The binder covered a largely hydrophobic patch of β-strands on a Sphingomonas phage head closure protein, together with nearby loops that mix charged and nonpolar side chains.

Target sequence: MKRGKGLSSRLNNEIEIVRKVETDTGTGGSTESWQVLAKVPAEVICLSGREVLTEKVLQGIRVYRITIRHRTDVSEECQVRYGDEDLNIRAALDPKGQREETVILADTDGALPTR

Starting nanobody (VHH) sequence: QVQLVESGGGSVQAGGSLRLSCAASGNIQGLFAVGWFRQAPGKEREGVAALVPFAGSTYYADSVKGRFTVSLDNAKNTVYLQMNSLKPEDTALYYCAAVRFPKSSDRLRASDYDYWGQGTQVTVSA

The two are predicted to dock like this:
Amino acid sequence: MKRGKGLSSRLNNEIEIVRKVETDTGTGGSTESWQVLAKVPAEVICLSGREVLTEKVLQGIRVYRITIRHRTDVSEECQVRYGDEDLNIRAALDPKGQREETVILADTDGALPTR
Amino acid sequence: QVQLVESGGGSVQAGGSLRLSCAASGNIQGLFAVGWFRQAPGKEREGVAALVPFAGSTYYADSVKGRFTVSLDNAKNTVYLQMNSLKPEDTALYYCAAVRFPKSSDRLRASDYDYWGQGTQVTVSA
């Protein structure tokens, strides 16, 4: 619920968005790896102390709201790297439907190491 | 547990307006979504509007776009549904519902919502 500031002035941090990629081994199996989809400016806000976070925060799970310029290729199958943290994406939304920004709810709960 | 209490229902003539309120026992900012649903006699419950607090986003069924507005008043911890240009087809029992975390990408899917109010009746006469 921010007003008055343009998007570029709020994007003071940087994240990496990563996607799991499976590579066919040629024997009917596959291997999994993580590829960087994008490295982008972001607004990153920790949501600790909110009710949606109560049980997760008590378990040491950090939850974030992350805002980036609009993208269509970010989904719950992706993860975010923010500093030394790997984050699961719980939702990625275009809040106004105007293709200006993507707002991501992400947390450390169950995130896989990507490095 | 989240307790939800709706109010503001009533009778109105077509073209009129009503504002429904949904008061919550816990901080609404801690919920992933708060939605409005309605059920007319003999019909299945359908999604009307939803608000996602963390993103400040809102969602509407096509049948109500441009006529209904969902909003949040943080100071009163209350979600509103402003209903303008009401039609007889809007007659239904209206429910407020909430969920703590997303279960699907459809914000108007009733089965995704865990907490429900008892409903408030809206009747629109021709």
């Amino acid at each position: 619920m921010k007003r008055g500031k343009g998007l570029s002035s709020r994007l003071n941090n940087e994240i990496e968005i990563v996607r799991k990629v499976e590579t066919d081994t040629g024997t009917g199996g596959s291997t999994e790896s993580w590829q960087v989809l994008a490295k982008v400016p972001a607004e990153v806000i920790c949501l600790s102390g909110r009710e949606v976070l109560t049980e997760k925060v008590l378990q040491g799970i950090r939850v974030y709201r992350i805002t980036i310029r609009h993208r269509t290729d970010v989904s719950e199958e992706c993860q975010v790297r923010y500093g030394d943290e790997d984050l699961n994406i719980r939702a990625a939304l275009d809040p106004k439907g105007q293709r200006e920004e993507t707002v991501i709810l992400a947390d450390t709960d169950g995130a896989l190491p990507t490095r | 547990q989240v307790q939800l209490v709706e109010s503001g229902g009533g009778s109105v003539q077509a073209g009129g307006s009503l504002r429904l309120s949904c008061a919550a026992s816990g901080n609404i900012q801690g919920l992933f979504a708060v939605g409005w649903f309605r059920q007319a006699p003999g019909k299945e419950r359908e999604g009307v509007a939803a608000l996602v607090p963390f993103a400040g986003s809102t969602y509407y069924a096509d049948s109500v776009k441009g006529r209904f507005t969902v909003s949040l008043d943080n100071a009163k911890n209350t979600v509103y549904l402003q209903m303008n240009s009401l039609k007889p087809e809007d007659t239904a029992l209206y429910y407020c519902a909430a969920v703590r975390f997303p279960k699907s990408s459809d914000r108007l899917r009733a089965s995704d919502y865990d907490y429900w109010g008892q409903g408030t009746q809206v009747t629109v006469s021709a």

All structures and outcomes were computed by a model that predicts and scores the interface, and none was confirmed by experiment. Numbering is sequential along each chain and follows no antibody scheme. Residues belong to the binder unless assigned to the target.

## Trial 1: L31→M

The CDR1 substitution L31→M made predicted binding far weaker than in the starting design. L31 had only grazed target V52, yet with methionine the binder could not be placed reliably. So marginal a contact did not explain the loss, and leucine was retained.

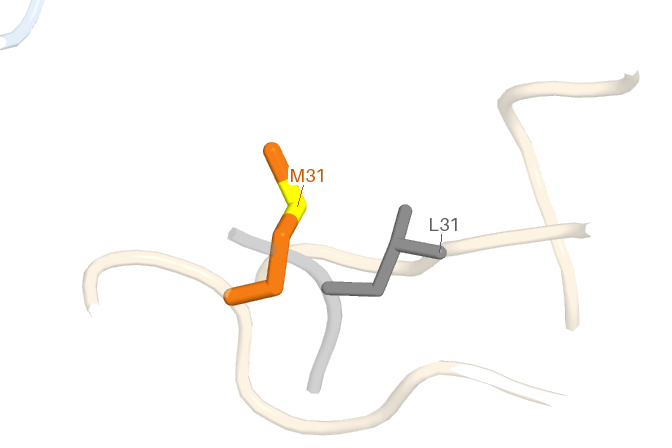
L31→M, with the old side chain gray and the new one orange; target residues, blue in the close-ups, are too distant to appear here. In every panel, a dashed line is a polar contact in that particular model; the description keeps to bonds found in a majority of the models.

## Trial 2: A110→P

A110→P, in CDR3, left the score essentially unchanged. Neither alanine nor proline made a persistent contact with the target, consistent with a position outside the interface. The substitution was not kept.

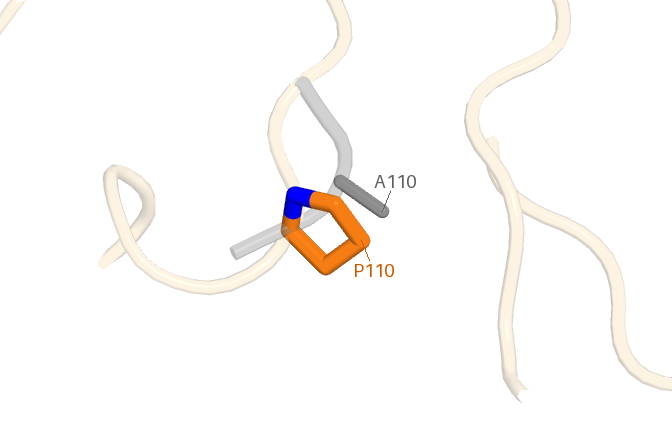
A110→P, with no target residue near enough to draw.

## Trial 3: S57→M

With S57→M in CDR2, the design was inferior by the score and was dropped. Serine had rested against target P95, whereas the methionine variant had no dependable binding mode. The space beside the proline ring may have been too small for a long side chain.

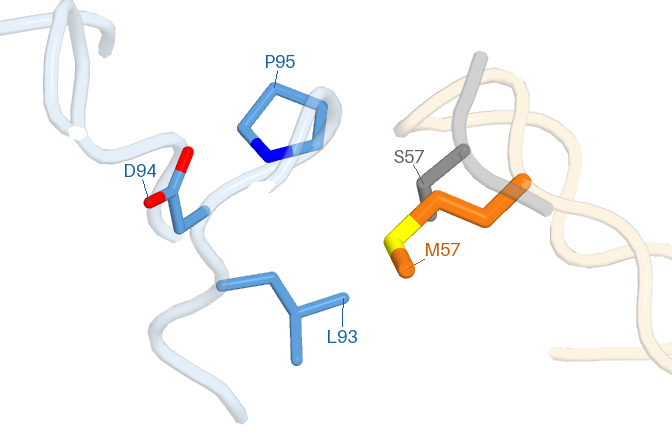
S57→M beside target L93, D94 and P95.

## Trial 4: G30→F

Predicted binding was weaker after G30→F in CDR1. The glycine backbone had formed a hydrogen bond with the backbone of target V52, and with phenylalanine the placement of the binder became uncertain. A bulky ring plausibly obstructed the close approach of the two main chains. Glycine stayed.

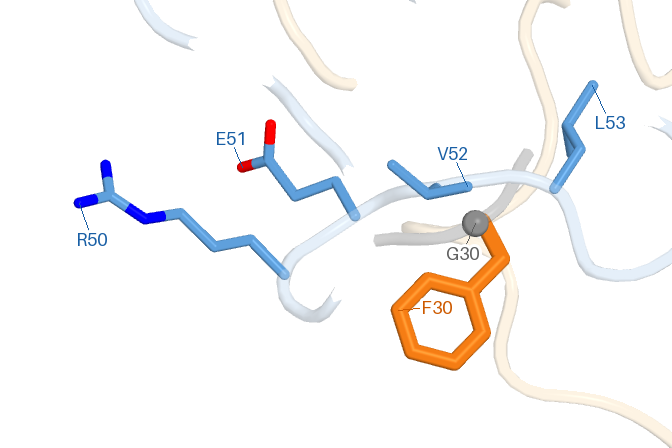
G30→F with target R50, E51, V52 and L53.

## Trial 5: S57→A

S57→A was superior by the score, and this variant became the current lead. Alanine lay against target P95 just as serine had. Removing the hydroxyl probably gave a better match to the nonpolar ring without adding the bulk of methionine.

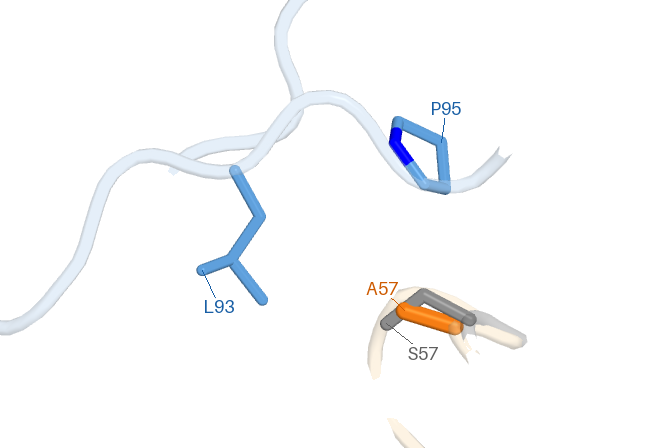
S57→A next to target L93 and P95.

## Trial 6: A110→P

Repeated on the current lead, A110→P made no appreciable difference to predicted binding. Position 110 again had no stable partner on the target with either side chain, and alanine was retained.

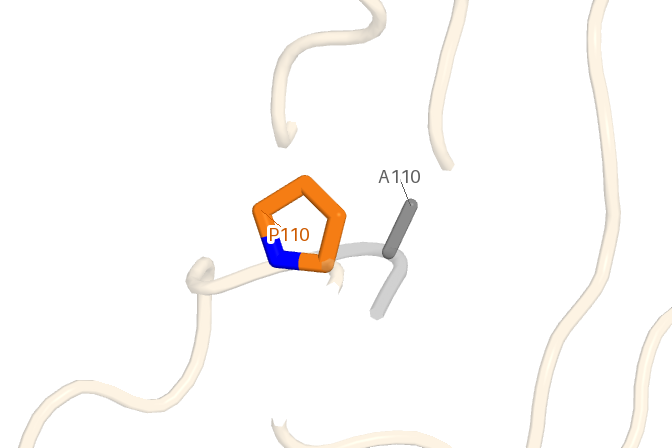
A110→P, with no target residue within drawing range.

## Trial 7: Y59→R

The CDR2 substitution Y59→R was far inferior by the score and was discarded. Tyrosine had made only glancing contact with target L93, but the arginine variant yielded no credible complex. A charge may have been poorly tolerated beside this hydrophobic surface, although the light contact alone did not account for so large an effect.

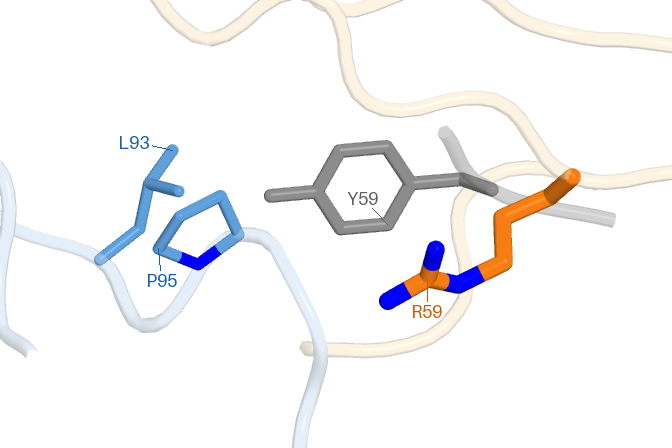
Y59→R near target L93 and P95.

## Trial 8: R107→Y

R107→Y, in CDR3, gave stronger predicted binding and was carried forward. Arginine had scarcely reached target L93, whereas tyrosine packed against it, and F54 gained a contact with target A91. An aromatic ring probably suited the leucine better than a flexible, charged side chain did.

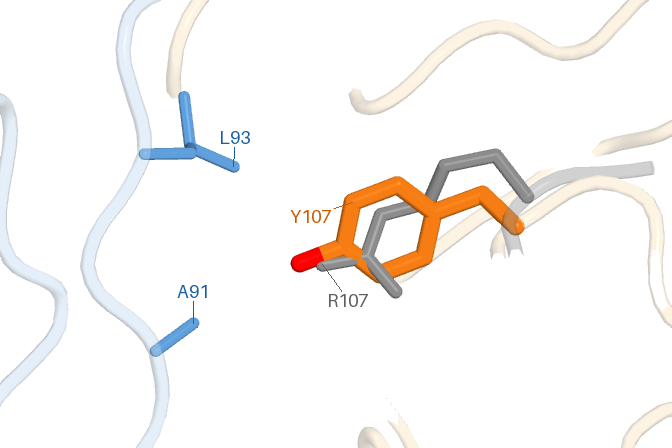
R107→Y with target A91 and L93.

## Trial 9: P102→F/Y107→E

Together, the CDR3 substitutions P102→F/Y107→E left predicted binding much weaker, and neither was kept. In the current lead, P102 lay against target R90 and Y107 against target L93; the variant could not be positioned with confidence. Phenylalanine may have reshaped or crowded the loop, and glutamate may have put a charge against leucine, but the two effects could not be separated.

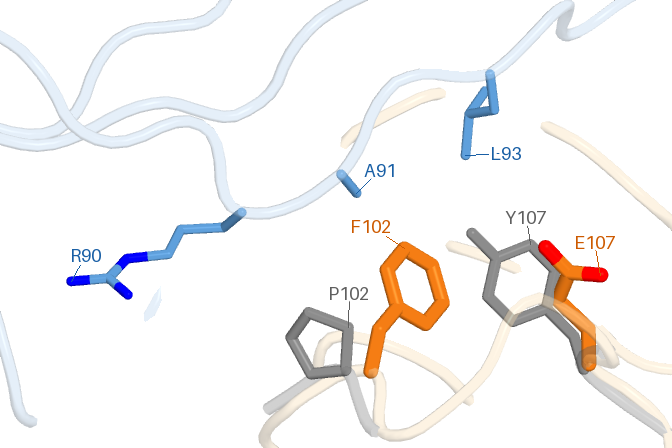
P102→F/Y107→E laid onto the earlier design's pose, with target R90, A91 and L93.

## Trial 10: A55→V

A55→V, in CDR2, proved far inferior by the score. Alanine had fitted against target L93 and V103, and no reliable pose emerged with valine. Because both side chains are nonpolar, the likely cause was the size of the branched valine in a tight space. Alanine was retained.

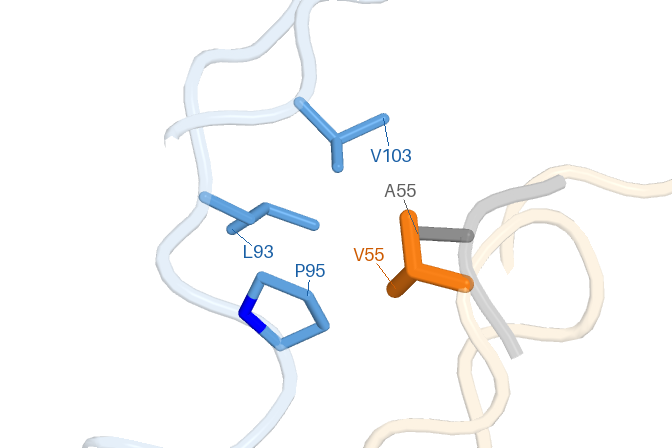
A55→V among target L93, P95 and V103.

## Trial 11: A57→M/R100→I

Predicted binding was far weaker with A57→M/R100→I, and the pair was rejected. A57 had contacted target P95, and R100 in CDR3 had formed a salt bridge with target E55; the variant had no well-defined placement. Methionine at 57 had already been unfavorable alone, and isoleucine cannot form a salt bridge, so either or both could have contributed.

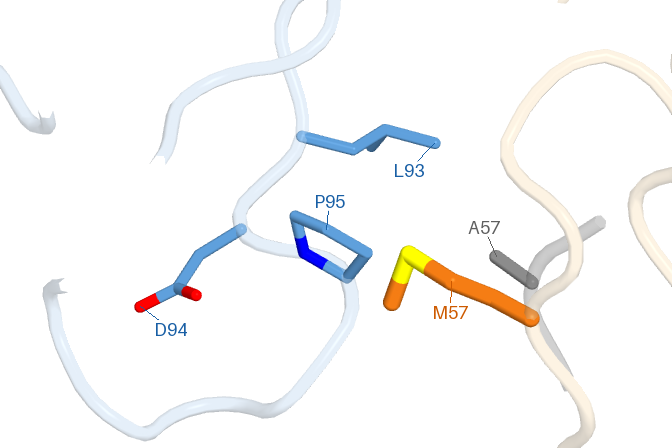
A57→M alongside target L93, D94 and P95.

## Trial 12: F54→R

By the score, F54→R in CDR2 was far inferior to the current lead. F54 had packed against target R65, A91, L93, V103, I104 and L105, while its backbone hydrogen-bonded to target R65. With arginine, no trustworthy complex was predicted. The substitution probably removed a central hydrophobic anchor and brought a positive charge close to target R65. Phenylalanine stayed.

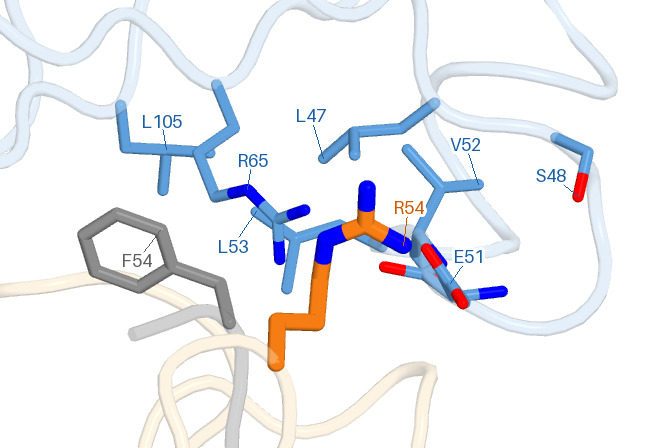
F54→R laid onto the earlier design's pose, with target residues including V52, L53, R65 and L105.

## Trial 13: L31→M/V99→R

L31→M/V99→R, in CDR1 and CDR3, produced stronger predicted binding and became the current lead. M31 packed against target L53, which leucine had only brushed, while position 99 had no lasting target contact before or after. Target R50 gained packing from N27, a main-chain hydrogen bond with G30, and a hydrogen bond from the backbone of framework residue N74. Meanwhile, F101 lost its contact with target K56, and Y107 its contact with target L93.

L31→M alone had been strongly unfavorable in the starting design. Its effect may therefore have depended on R99 or on the substitutions adopted in between, and neither member of the pair could be credited separately.

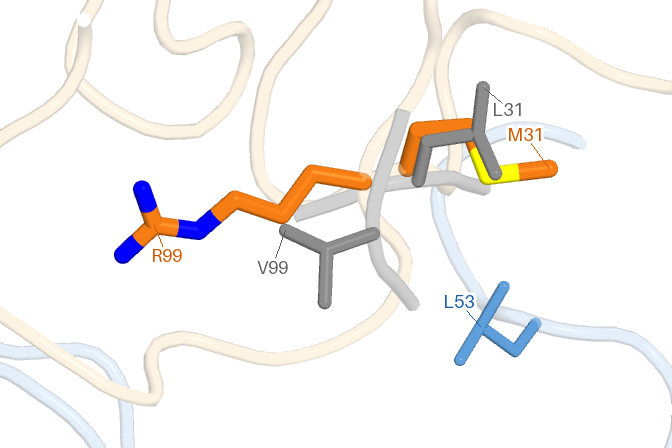
L31→M/V99→R with target L53.

## Trial 14: Y59→W

Y59→W made predicted binding much weaker and was not adopted. Tyrosine had lightly touched target L93 and D94, whereas tryptophan held no consistent contact. These contacts left the size of the loss unexplained. Taken with the arginine result, it suggested that tyrosine might help support the shape of the binding surface.

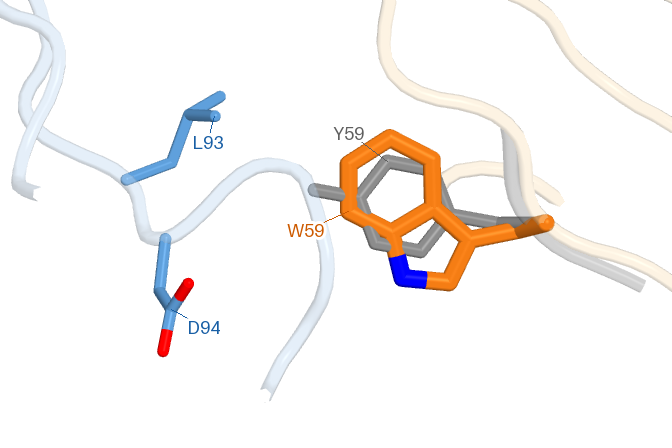
Y59→W near target L93 and D94.

## Trial 15: G30→A

G30→A scored about level with the current lead, which was retained. Alanine preserved the main-chain hydrogen bond that glycine made with target R50 and added packing against target E51, V52 and L53. A methyl group apparently fitted, but the extra contacts brought no clear gain.

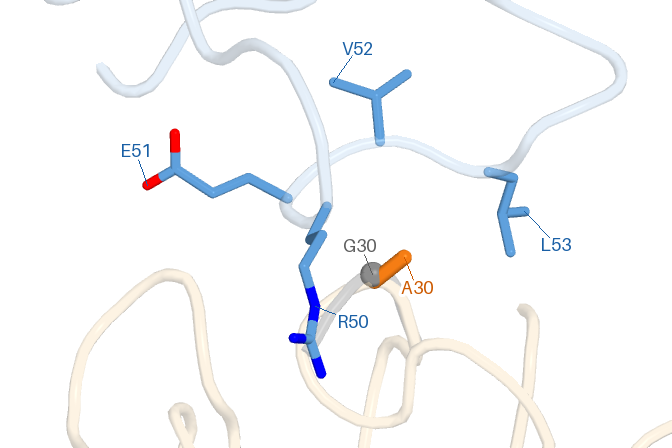
G30→A beside target R50, E51, V52 and L53.

## Trial 16: G30→I

The G30→I variant was far inferior by the score and was set aside. Isoleucine packed against target L53 and T54, but the main-chain hydrogen bond with target R50 disappeared. N27 and N74 also lost their contacts with target R50, and Q29 its packing against target E51. As with phenylalanine, a large side chain seemed to hold CDR1 away from this part of the target loop.

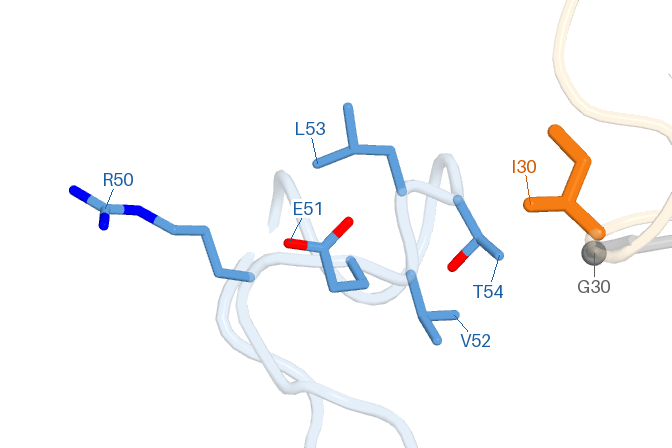
G30→I with target residues R50 through T54.

## Final design and target preferences

The best design was that of trial 13, carrying L31→M/S57→A/V99→R/R107→Y. It was far superior to the starting design by the score, and its interface was predicted with confidence.

Final sequence: QVQLVESGGGSVQAGGSLRLSCAASGNIQGMFAVGWFRQAPGKEREGVAALVPFAGATYYADSVKGRFTVSLDNAKNTVYLQMNSLKPEDTALYYCAARRFPKSSDYLRASDYDYWGQGTQVTVSA

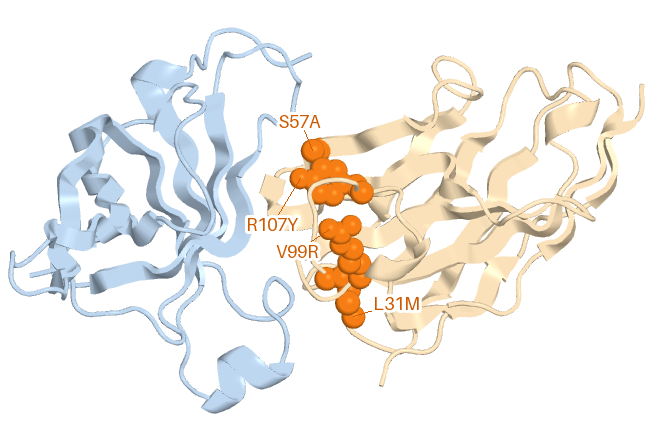
The whole final complex, with the target pale blue, the binder pale orange and the side chains that differ from the start as orange spheres.

On the target's strands, the predictions favored a large hydrophobic anchor flanked by small nonpolar residues. F54 covered target A91, L93 and V103 through L105, with F32 also meeting target A91 and L105. Alanine was preferred at 55, against target L93 and V103, and at 57, against target P95. Tyrosine was favored at 59 and 107, although neither held a firm contact in the final complex.

At the target loop around R50, the predictions favored a close backbone approach, with glycine or alanine at 30. N27, G30 and framework residues N74 and N77 all hydrogen-bonded to target R50, while Q29 met target E51. M31 packed against target L53, but was favorable only in the design that also carried R99. In CDR3, R100 paired with target E55 and P102 lay against target R90 and A91, though neither position was tested alone.

The predictions disfavored bulky side chains at 30 and 57, even valine at 55, a positive charge in place of F54, and arginine or tryptophan in place of Y59.